Interviewer: The target is a KH domain protein from Candidatus Micrarchaeota: MTEFVKIPIERIKVFVGKDGSTKKKLEKKCNVEFNIDSDGDVELIGDPADIFFARDIVKAIGRGFTPEEALRLLEHDYGLYIIPLKDYAHSEKAITRLKGRVIGEKGKIKYNIEEATDSLISIYGNTIAIIAKIDTMEYAKEAIGMLIDGARHTSVLGYLAKTKREIWEARLKGHN

The starting antibody Fv, numbered sequentially along each chain, is: VH: QVQLVQSGAEVKKPGSSVKVSCKASGYTFTRHLIHWVRQAPGQGLEWMGWINAREDNTQYNEKFKGRVTITADKSTSTAYMELSSLRSEDTAVYYCARFDFMLNYWGQGTTVTVSS VL: DIQMTQSPSSLSASVGDRVTITCKASQNIFALLAWYQQKPGKAPKSLISSASILQSGVPSRFSGSGSGTDFTLTISSLQPEDFATYFCQQVMLDPPTFGQGTKVEIK

Modelled complex:
């Protein structure tokens, strides 16, 4: 089985690593073979089920996640979601402002979203990408959506505090 | 087990600097902020700053105004706090703590005594 | 900066008593409030995050409540090992300020 995923040229070095060491590690972890060209086209060769998971790992690396971060997608119930910022802003200046709102001062808002939802967030180029468990992905998407819509950072922090309580209460009732 | 282990007690002269280490284990070091908090004898808790080791971002308490520097070494999972131009009122126990919507795990504390 | 004011500054109580400590923020902090316990010569210990979420290993006699500006830590039946100083902290804005502390003494 073979499939192709394109990543930005600037991410090839991250994907391959020193002397190909990162690519070899990813091949072992994903149980697929990767062939990458100078244009960032990644060929995935393996069983269909393995390729299905490996696709998202390659995409995540392309959207600015480190290989170590992307490998979390192999863990139970983790998924990748990519928000294209061009759907919400039509100039480079407007996109930069949206990115700044999601990051927050010294990265604090992004950190708080990641902590509350046990997620990883990458802001790269014209996308915001999320790696999260399926049960908390919608909370992370909502928090980012609030920021895109212009909500104050303190309001988003209030939402995240409520979210942590809701998750905590659900787990006490045995809803894992 | 999450654990933060700090360097040992220091005795310093006014005008010198101190650098306290905080070695983290039992969790992914880059996933959580490390805060630094101090406590003078008989006093309350005073926040000094934090570091995000993943992003290498810091925030400092304005009170220290350039006297504090917080760094991290990802390869050793160790955070550092350096306080320069020491004064006698800097005599305190210095703590590192991991942040997750609170300071949920604390180091054992490092006593820094500043005396002439 | 957000100021955090605890009441009382100290109290004495007997084993088995219900103890209530309050913490007031100078502005709305939603539920972004933490409680800590500190015994002499030791680092603070985490008790409660987000105003009401009990931390792992903390006895169920501890509870937290409140939102906005007014928060309460309650010990439903005081035990000898609860002799300590208790601190609140807001974690909404930097600097994440602490209350001045409440010393609980066992009679």
């Amino acid at each position: 089985m073979t499939e192709f995923v394109k990543i930005p040229i600037e991410r090839i070095k991250v994907f391959v690593g020193k002397d190909g060491s990162t690519k070899k590690k990813l091949e072992k972890k994903c149980n697929v073979e990767f062939n990458i060209d100078s244009d960032g086209d990644v060929e995935l060769i393996g069983d269909p089920a393995d390729i299905f998971f490996a696709r998202d790992i390659v995409k995540a690396i392309g959207r600015g996640f480190t290989p170590e971060e992307a490998l979390r997608l192999l863990e139970h119930d983790y998924g990748l979601y990519i928000i294209p910022l061009k759907d919400y802003a039509h100039s480079e200046k407007a996109i930069t402002r949206l990115k700044g709102r999601v990051i927050g001062e010294k990265g604090k808002i992004k950190y708080n979203i990641e902590e509350a939802t046990d997620s990883l967030i990458s802001i790269y180029g014209n996308t915001i990408a999320i790696i999260a468990k399926i049960d908390t992905m919608e909370y992370a998407k909502e928090a980012i959506g609030m920021l895109i819509d212009g909500a104050r950072h303190t309001s988003v922090l209030g939402y995240l505090a409520k979210t942590k309580r809701e998750i905590w209460e659900a787990r006490l009732k045995g809803h894992n | 087990q999450v654990q933060l282990v700090q360097s040992g007690a220091e005795v310093k002269k006014p005008g010198s600097s101190v650098k306290v280490s905080c070695k983290a284990s039992g969790y992914t070091f880059t996933r959580h902020l490390i805060h630094w908090v101090r406590q003078a004898p008989g006093q309350g808790l005073e926040w000094m700053g934090w570091i995000n080791a993943r992003e290498d971002n810091t925030q400092y308490n304005e009170k220290f105004k350039g006297r504090v520097t917080i760094t991290a070494d990802k390869s050793t999972s160790t955070a550092y706090m350096e306080l320069s131009s020491l004064r006698s009122e800097d005599t305190a126990v210095y703590y590192c703590a991991r942040f997750d919507f609170m300071l949920n795990y604390w180091g054992q504390g490092t006593t820094v005594t500043v005396s002439s | 900066d957000i100021q955090m004011t605890q009441s009382p500054s100290s109290l004495s109580a007997s084993v088995g008593d219900r103890v209530t400590i309050t913490c007031k923020a100078s502005q709305n902090i939603f539920a972004l409030l933490a409680w800590y316990q500190q015994k002499p010569g030791k680092a603070p210990k985490s008790l409660i995050s987000s105003a009401s979420i009990l931390q792992s290993g903390v006895p169920s006699r501890f509870s937290g409540s409140g939102s906005g500006t007014d928060f309460t830590l309650t010990i439903s039946s005081l035990q000898p090992e609860d002799f300590a100083t208790y601190f609140c902290q807001q974690v909404m804005l930097d600097p994440p300020t602490f209350g001045q502390g409440t010393k609980v003494e066992i009679k």

Designer: All structures and binding effects here come from computation, not measurement.

Interviewer: The first variant combines VH R31G, VH R54T and VL S50G. What do the old residues touch?

Designer: VH Arg31 forms a salt bridge with the target's Asp118 and hydrogen-bonds to its Ser119 backbone, close to the like-charged Arg72. VH Arg54 pairs with target Glu69 and Glu114, while VL Ser50 has no consistent partner. The modelled interaction gets much weaker, with no reliable placement of the antibody. Lost salt bridges may be responsible, but the edits cannot be separated.

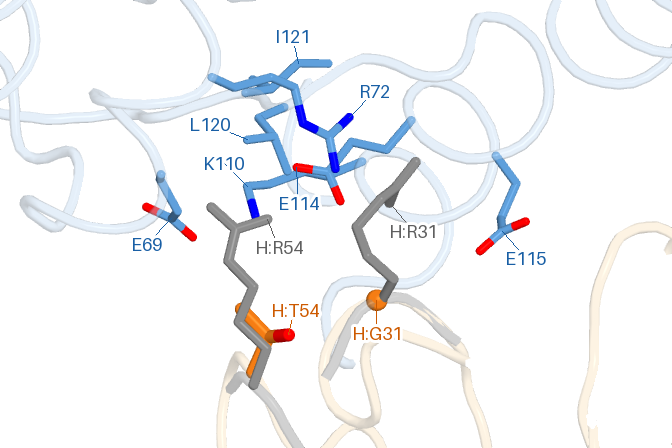
VH R31G and R54T are overlaid on the earlier pose near target Glu69, Arg72 and Glu114, with old side chains gray, new ones orange and target residues blue. The close-ups each come from a single predicted structure, whose polar contacts are dashed; the discussion ignores those that don't recur across predictions.

Interviewer: What about VH R31K, L33V and D100E?

Designer: Besides Arg31, these replace VH Leu33, which rests against target Lys108 and Tyr111, and VH Asp100, which lies against target Glu115 and pairs with Lys164. The modelled interaction is far weaker, and the pose becomes uncertain. Each swap keeps its chemical class, so shape may matter, though no single cause is evident.

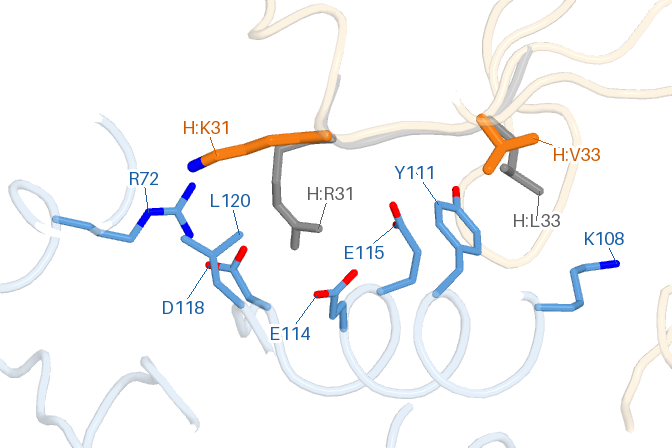
VH R31K and L33V are overlaid on the earlier pose near target Lys108, Tyr111 and Asp118.

Interviewer: And VH N52Y alone?

Designer: VH Asn52 only grazes the target's Tyr111. The edit strengthens the modelled interaction, giving a new running best. VH Tyr52 sits against Tyr111 and hydrogen-bonds to target Glu114. Its ring probably fills space that asparagine leaves empty, while carrying a hydroxyl out to the carboxylate.

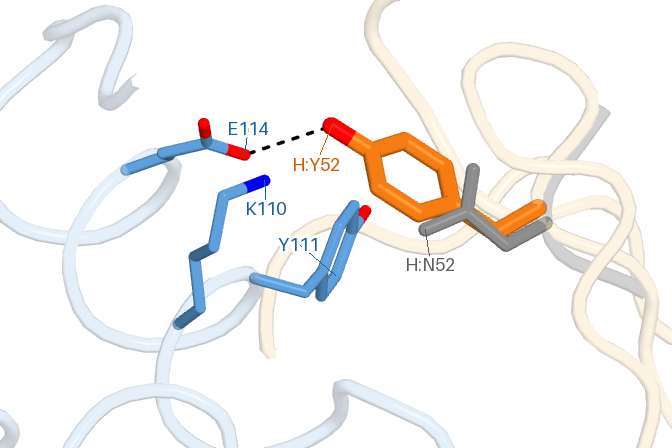
VH N52Y is shown with target Lys110, Tyr111 and Glu114.

Interviewer: What happens with VH R54N?

Designer: VH Arg54, although near the target's positive Lys110, bridges Glu69 and Glu114 and now also bonds to the Ile121 backbone. Replacing it greatly weakens the modelled interaction, and no dependable pose remains. Asparagine likely lacks both the reach and the charge to serve that acidic pair.

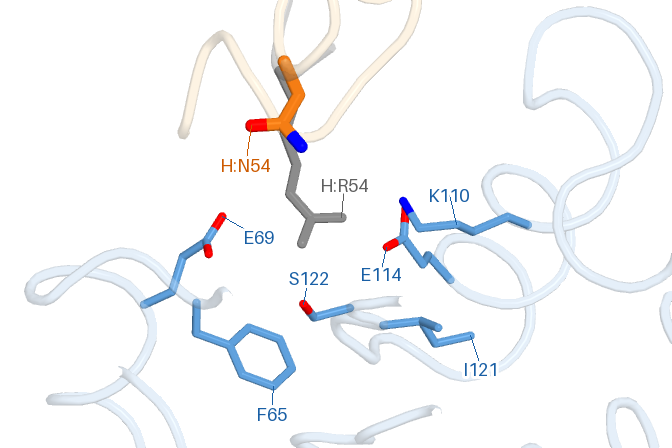
VH R54N is overlaid on the earlier pose near target Glu69, Glu114 and Ile121.

Interviewer: How about VL S52T with VL D94L?

Designer: VL Ser52 hydrogen-bonds to target Arg165, and VL Asp94 makes a salt bridge with target Lys108. The modelled interaction weakens sharply, leaving the arrangement unresolved. Leucine cannot offset a lysine's charge, which makes it the likelier cause, but the threonine may contribute.

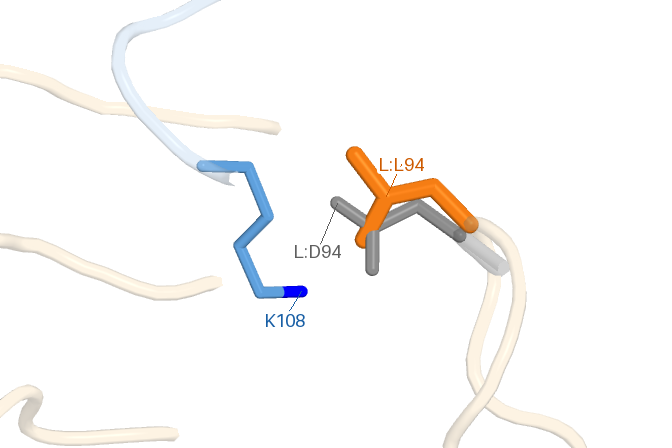
VL D94L is overlaid on the earlier pose beside target Lys108.

Interviewer: What does VH L33Y do?

Designer: VH Leu33 nestles against target Lys108 and Tyr111, and its backbone hydrogen-bonds to Tyr111. With tyrosine, the modelled interaction gets much weaker. The antibody shifts, VH Tyr33 finds no lasting contact, and VH Arg31 and His32 lose their bonds to target Asp118 and Glu115. The ring is probably too bulky here.

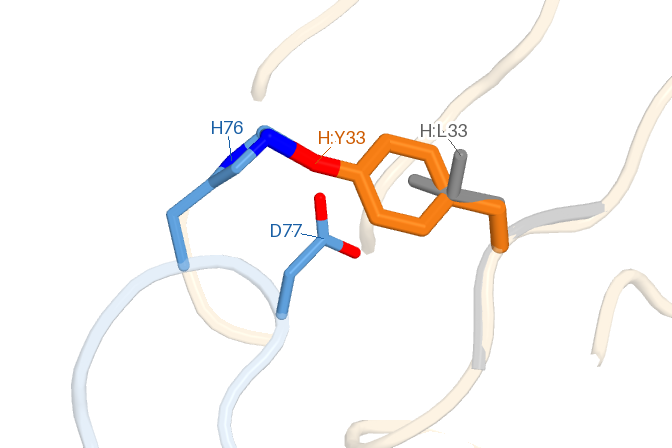
VH L33Y is shown with target His76 and Asp77, the old binder overlaid on the new pose.

Interviewer: And VH L33M together with VL F30Y?

Designer: VH Leu33 has those same contacts, and VL Phe30 lies over target Thr154 and Gly158. The modelled interaction gets stronger, so both edits enter the running best. Flexible VH Met33 keeps leucine's contacts, while VL Tyr30 adds packing and a hydrogen bond with target Ser155. That bond may help, but other contacts also move: VH Thr58 gains a backbone bond to target Lys106, and VH Arg54 loses its bond to Ile121.

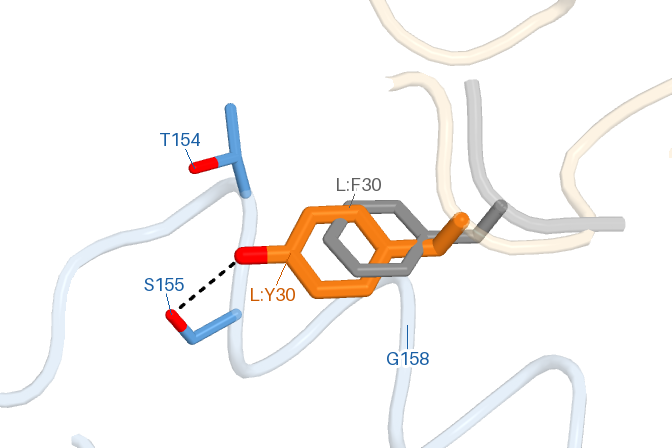
VL F30Y is shown with target Thr154, Ser155 and Gly158.

Interviewer: Next come VH H32Y, Y52D and F101W.

Designer: VH His32 hydrogen-bonds to target Glu115, and VH Tyr52 engages Tyr111 and Glu114. VH Phe101 sits among the target's Asn112, Glu115, Ala116, Leu160 and Lys164. The result is a far weaker modelled interaction without a trustworthy pose. Aspartate could repel Glu114, and either larger ring could crowd its site.

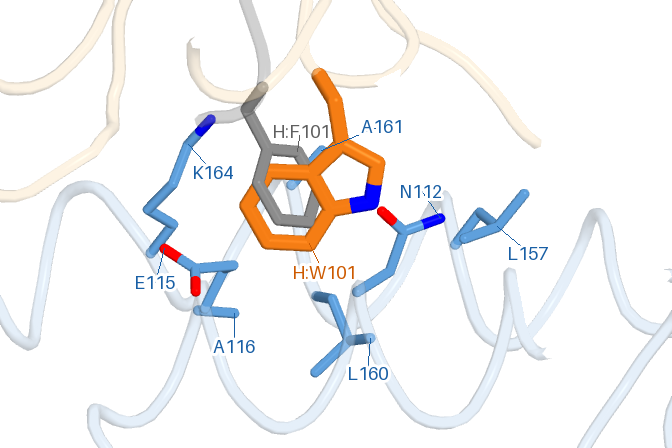
VH F101W is shown with target Asn112, Glu115, Leu160 and Lys164.

Interviewer: What about VH M33L, N57V and L103E?

Designer: VH Met33 touches target Lys108 and Tyr111, VH Asn57 lies against target Lys106 and bonds to its backbone, and VH Leu103 has no regular contact. The modelled interaction strengthens, and all three are carried forward. The restored VH Leu33 keeps the same partners, and VH Val57 and Gln59 pack against Lys106. VH Arg54 regains its Ile121 bond. Yet VH Glu103 approaches the like-charged target Glu115, and several polar contacts disappear, including VH Asp100's salt bridge. The contacts do not clearly explain the gain.

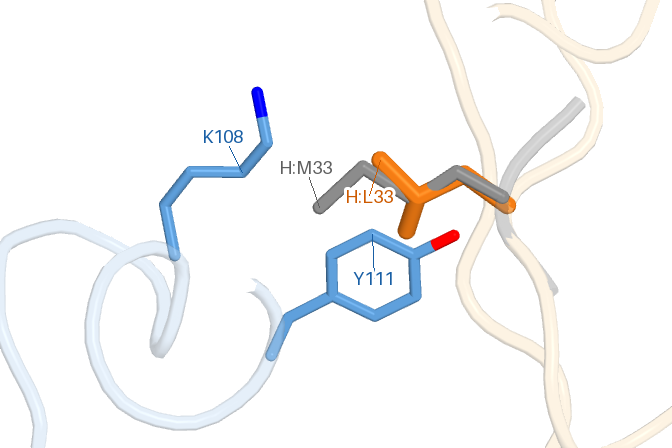
VH M33L is shown with target Lys108 and Tyr111.

Interviewer: How does VH D100H fare with VL Y30R and S52D?

Designer: VH Asp100 now hydrogen-bonds to target Tyr111, beside Glu115. VL Tyr30 covers target Thr154 and Gly158, bonding to the Thr154 backbone, and VL Ser52 bonds to target Arg165. The modelled interaction becomes much weaker, and no convincing pose emerges. Losing the ring's packing or the aspartate's bond could each matter.

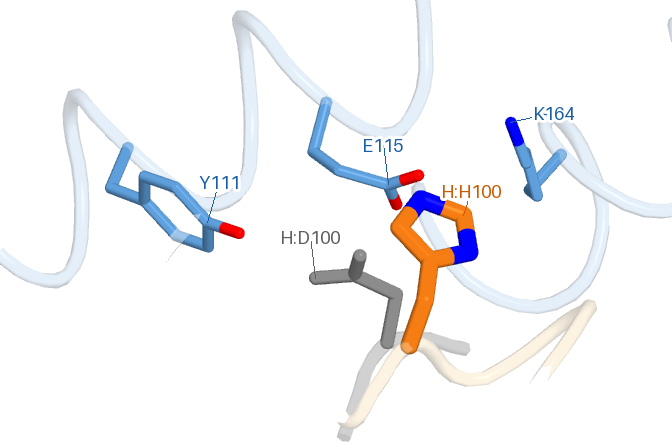
VH D100H is overlaid on the earlier pose near target Tyr111, Glu115 and Lys164.

Interviewer: And VL S52D paired with VH L33M?

Designer: Again, VL Ser52 bonds to target Arg165, and VH Leu33 meets Lys108 and Tyr111. The modelled interaction is essentially unchanged, so the running best stays. VH Met33 preserves the contacts, and VL Asp52 forms a salt bridge with Arg165, perhaps repaying little more than the cost of shedding water. This suggests that the previous variant's trouble lies in its other edits.

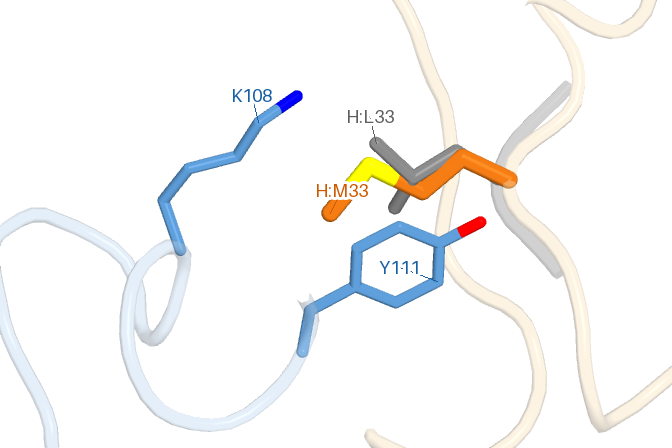
VH L33M is shown with target Lys108 and Tyr111.

Interviewer: What comes of VH R31I with VL S50G?

Designer: VH Arg31 contacts target Asp118, Ser119 and Leu120 but sits near Arg72, while VL Ser50 just brushes target Arg165. The modelled interaction gets stronger, and this becomes the running best. VH Ile31 only skims target Arg72, Tyr111 and Leu120, and the VL Gly50 backbone hydrogen-bonds to Arg165. Relieved repulsion, the new bond or both may help. Either way, the Asp118 salt bridge appears dispensable.

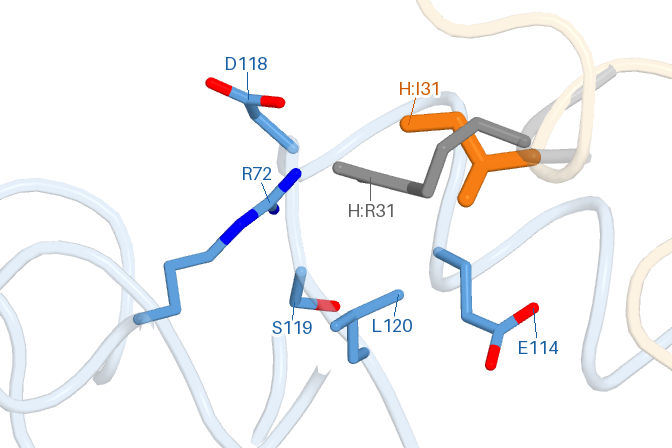
VH R31I is shown with target Arg72, Asp118, Ser119 and Leu120.

Interviewer: And VH I31Q with VL L32A?

Designer: VH Ile31 has those light contacts, and VL Leu32 presses against target Ala161. This pair weakens the modelled interaction and is dropped. VH Gln31 touches as lightly as isoleucine, but VL Ala32 hardly reaches Ala161, and VL Tyr30 loses its bond to target Thr154. Lost nonpolar packing plausibly outweighs a new salt bridge between VH Glu103 and target Lys164.

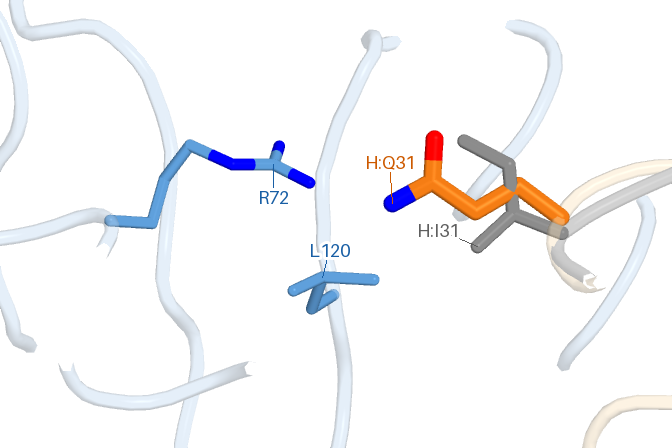
VH I31Q is shown with target Arg72 and Leu120.

Interviewer: What about VH D100E with VL G50Y?

Designer: VH Asp100 bonds to target Tyr111 next to Glu115, and VL Gly50 bonds to target Arg165. The modelled interaction stays about level, so neither edit is kept. VH Glu100 repeats aspartate's contacts. VL Tyr50 packs against target Ala161 and Arg165 and bonds to the Ala161 backbone, but VL Gly50's bond and VL Ser52's bond to Arg165 are both gone. Gains and losses may cancel.

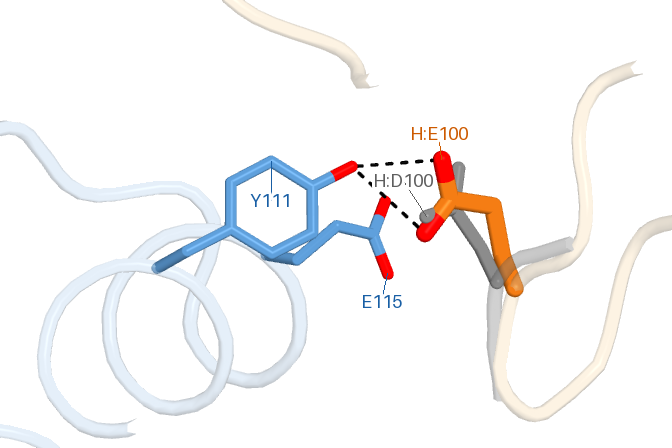
VH D100E is shown with target Tyr111 and Glu115.

Interviewer: Which design is best overall?

Designer: The one carrying VH R31I, N52Y, N57V and L103E with VL F30Y and S50G. Its modelled interaction is much stronger than the starting design's, and its interface is confidently predicted.

Its sequence is: VH: QVQLVQSGAEVKKPGSSVKVSCKASGYTFTIHLIHWVRQAPGQGLEWMGWIYAREDVTQYNEKFKGRVTITADKSTSTAYMELSSLRSEDTAVYYCARFDFMENYWGQGTTVTVSS VL: DIQMTQSPSSLSASVGDRVTITCKASQNIYALLAWYQQKPGKAPKSLISGASILQSGVPSRFSGSGSGTDFTLTISSLQPEDFATYFCQQVMLDPPTFGQGTKVEIK

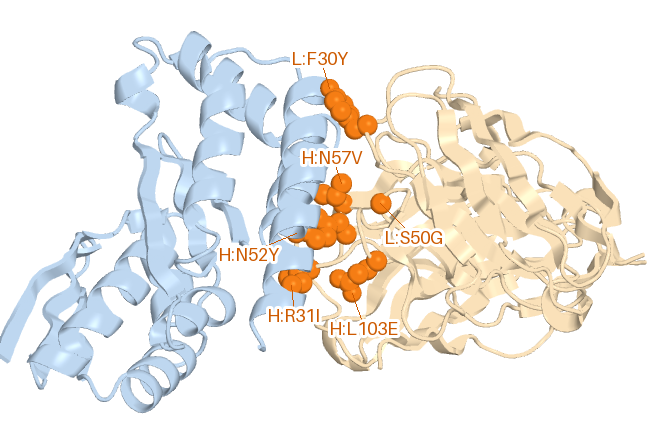
The whole final complex has the target pale blue and the binder pale orange, with side chains that differ from the start as orange spheres.

Interviewer: What does this target want from a binder?

Designer: The clearest predicted preferences are arginine at VH 54, facing target Glu69 and Glu114, and tyrosine at VH 52, meeting Tyr111 and Glu114. At VH 33, leucine or methionine fits against target Lys108 and Tyr111.

With less certainty, since their edits come in groups, the predictions favor an acid at VH 100 for target Tyr111, phenylalanine at VH 101 against Leu160 and Lys164, and aspartate at VL 94 for Lys108. They also favor tyrosine at VL 30 over target Thr154 and Gly158, leucine at VL 32 against Ala161, and hydrogen bonds to Arg165 from VL 50 and 52.

They argue against a short, neutral residue at VH 54, a bulky ring at VH 33 and probably trimming VL Leu32. An added salt bridge does not by itself promise a stronger modelled interaction.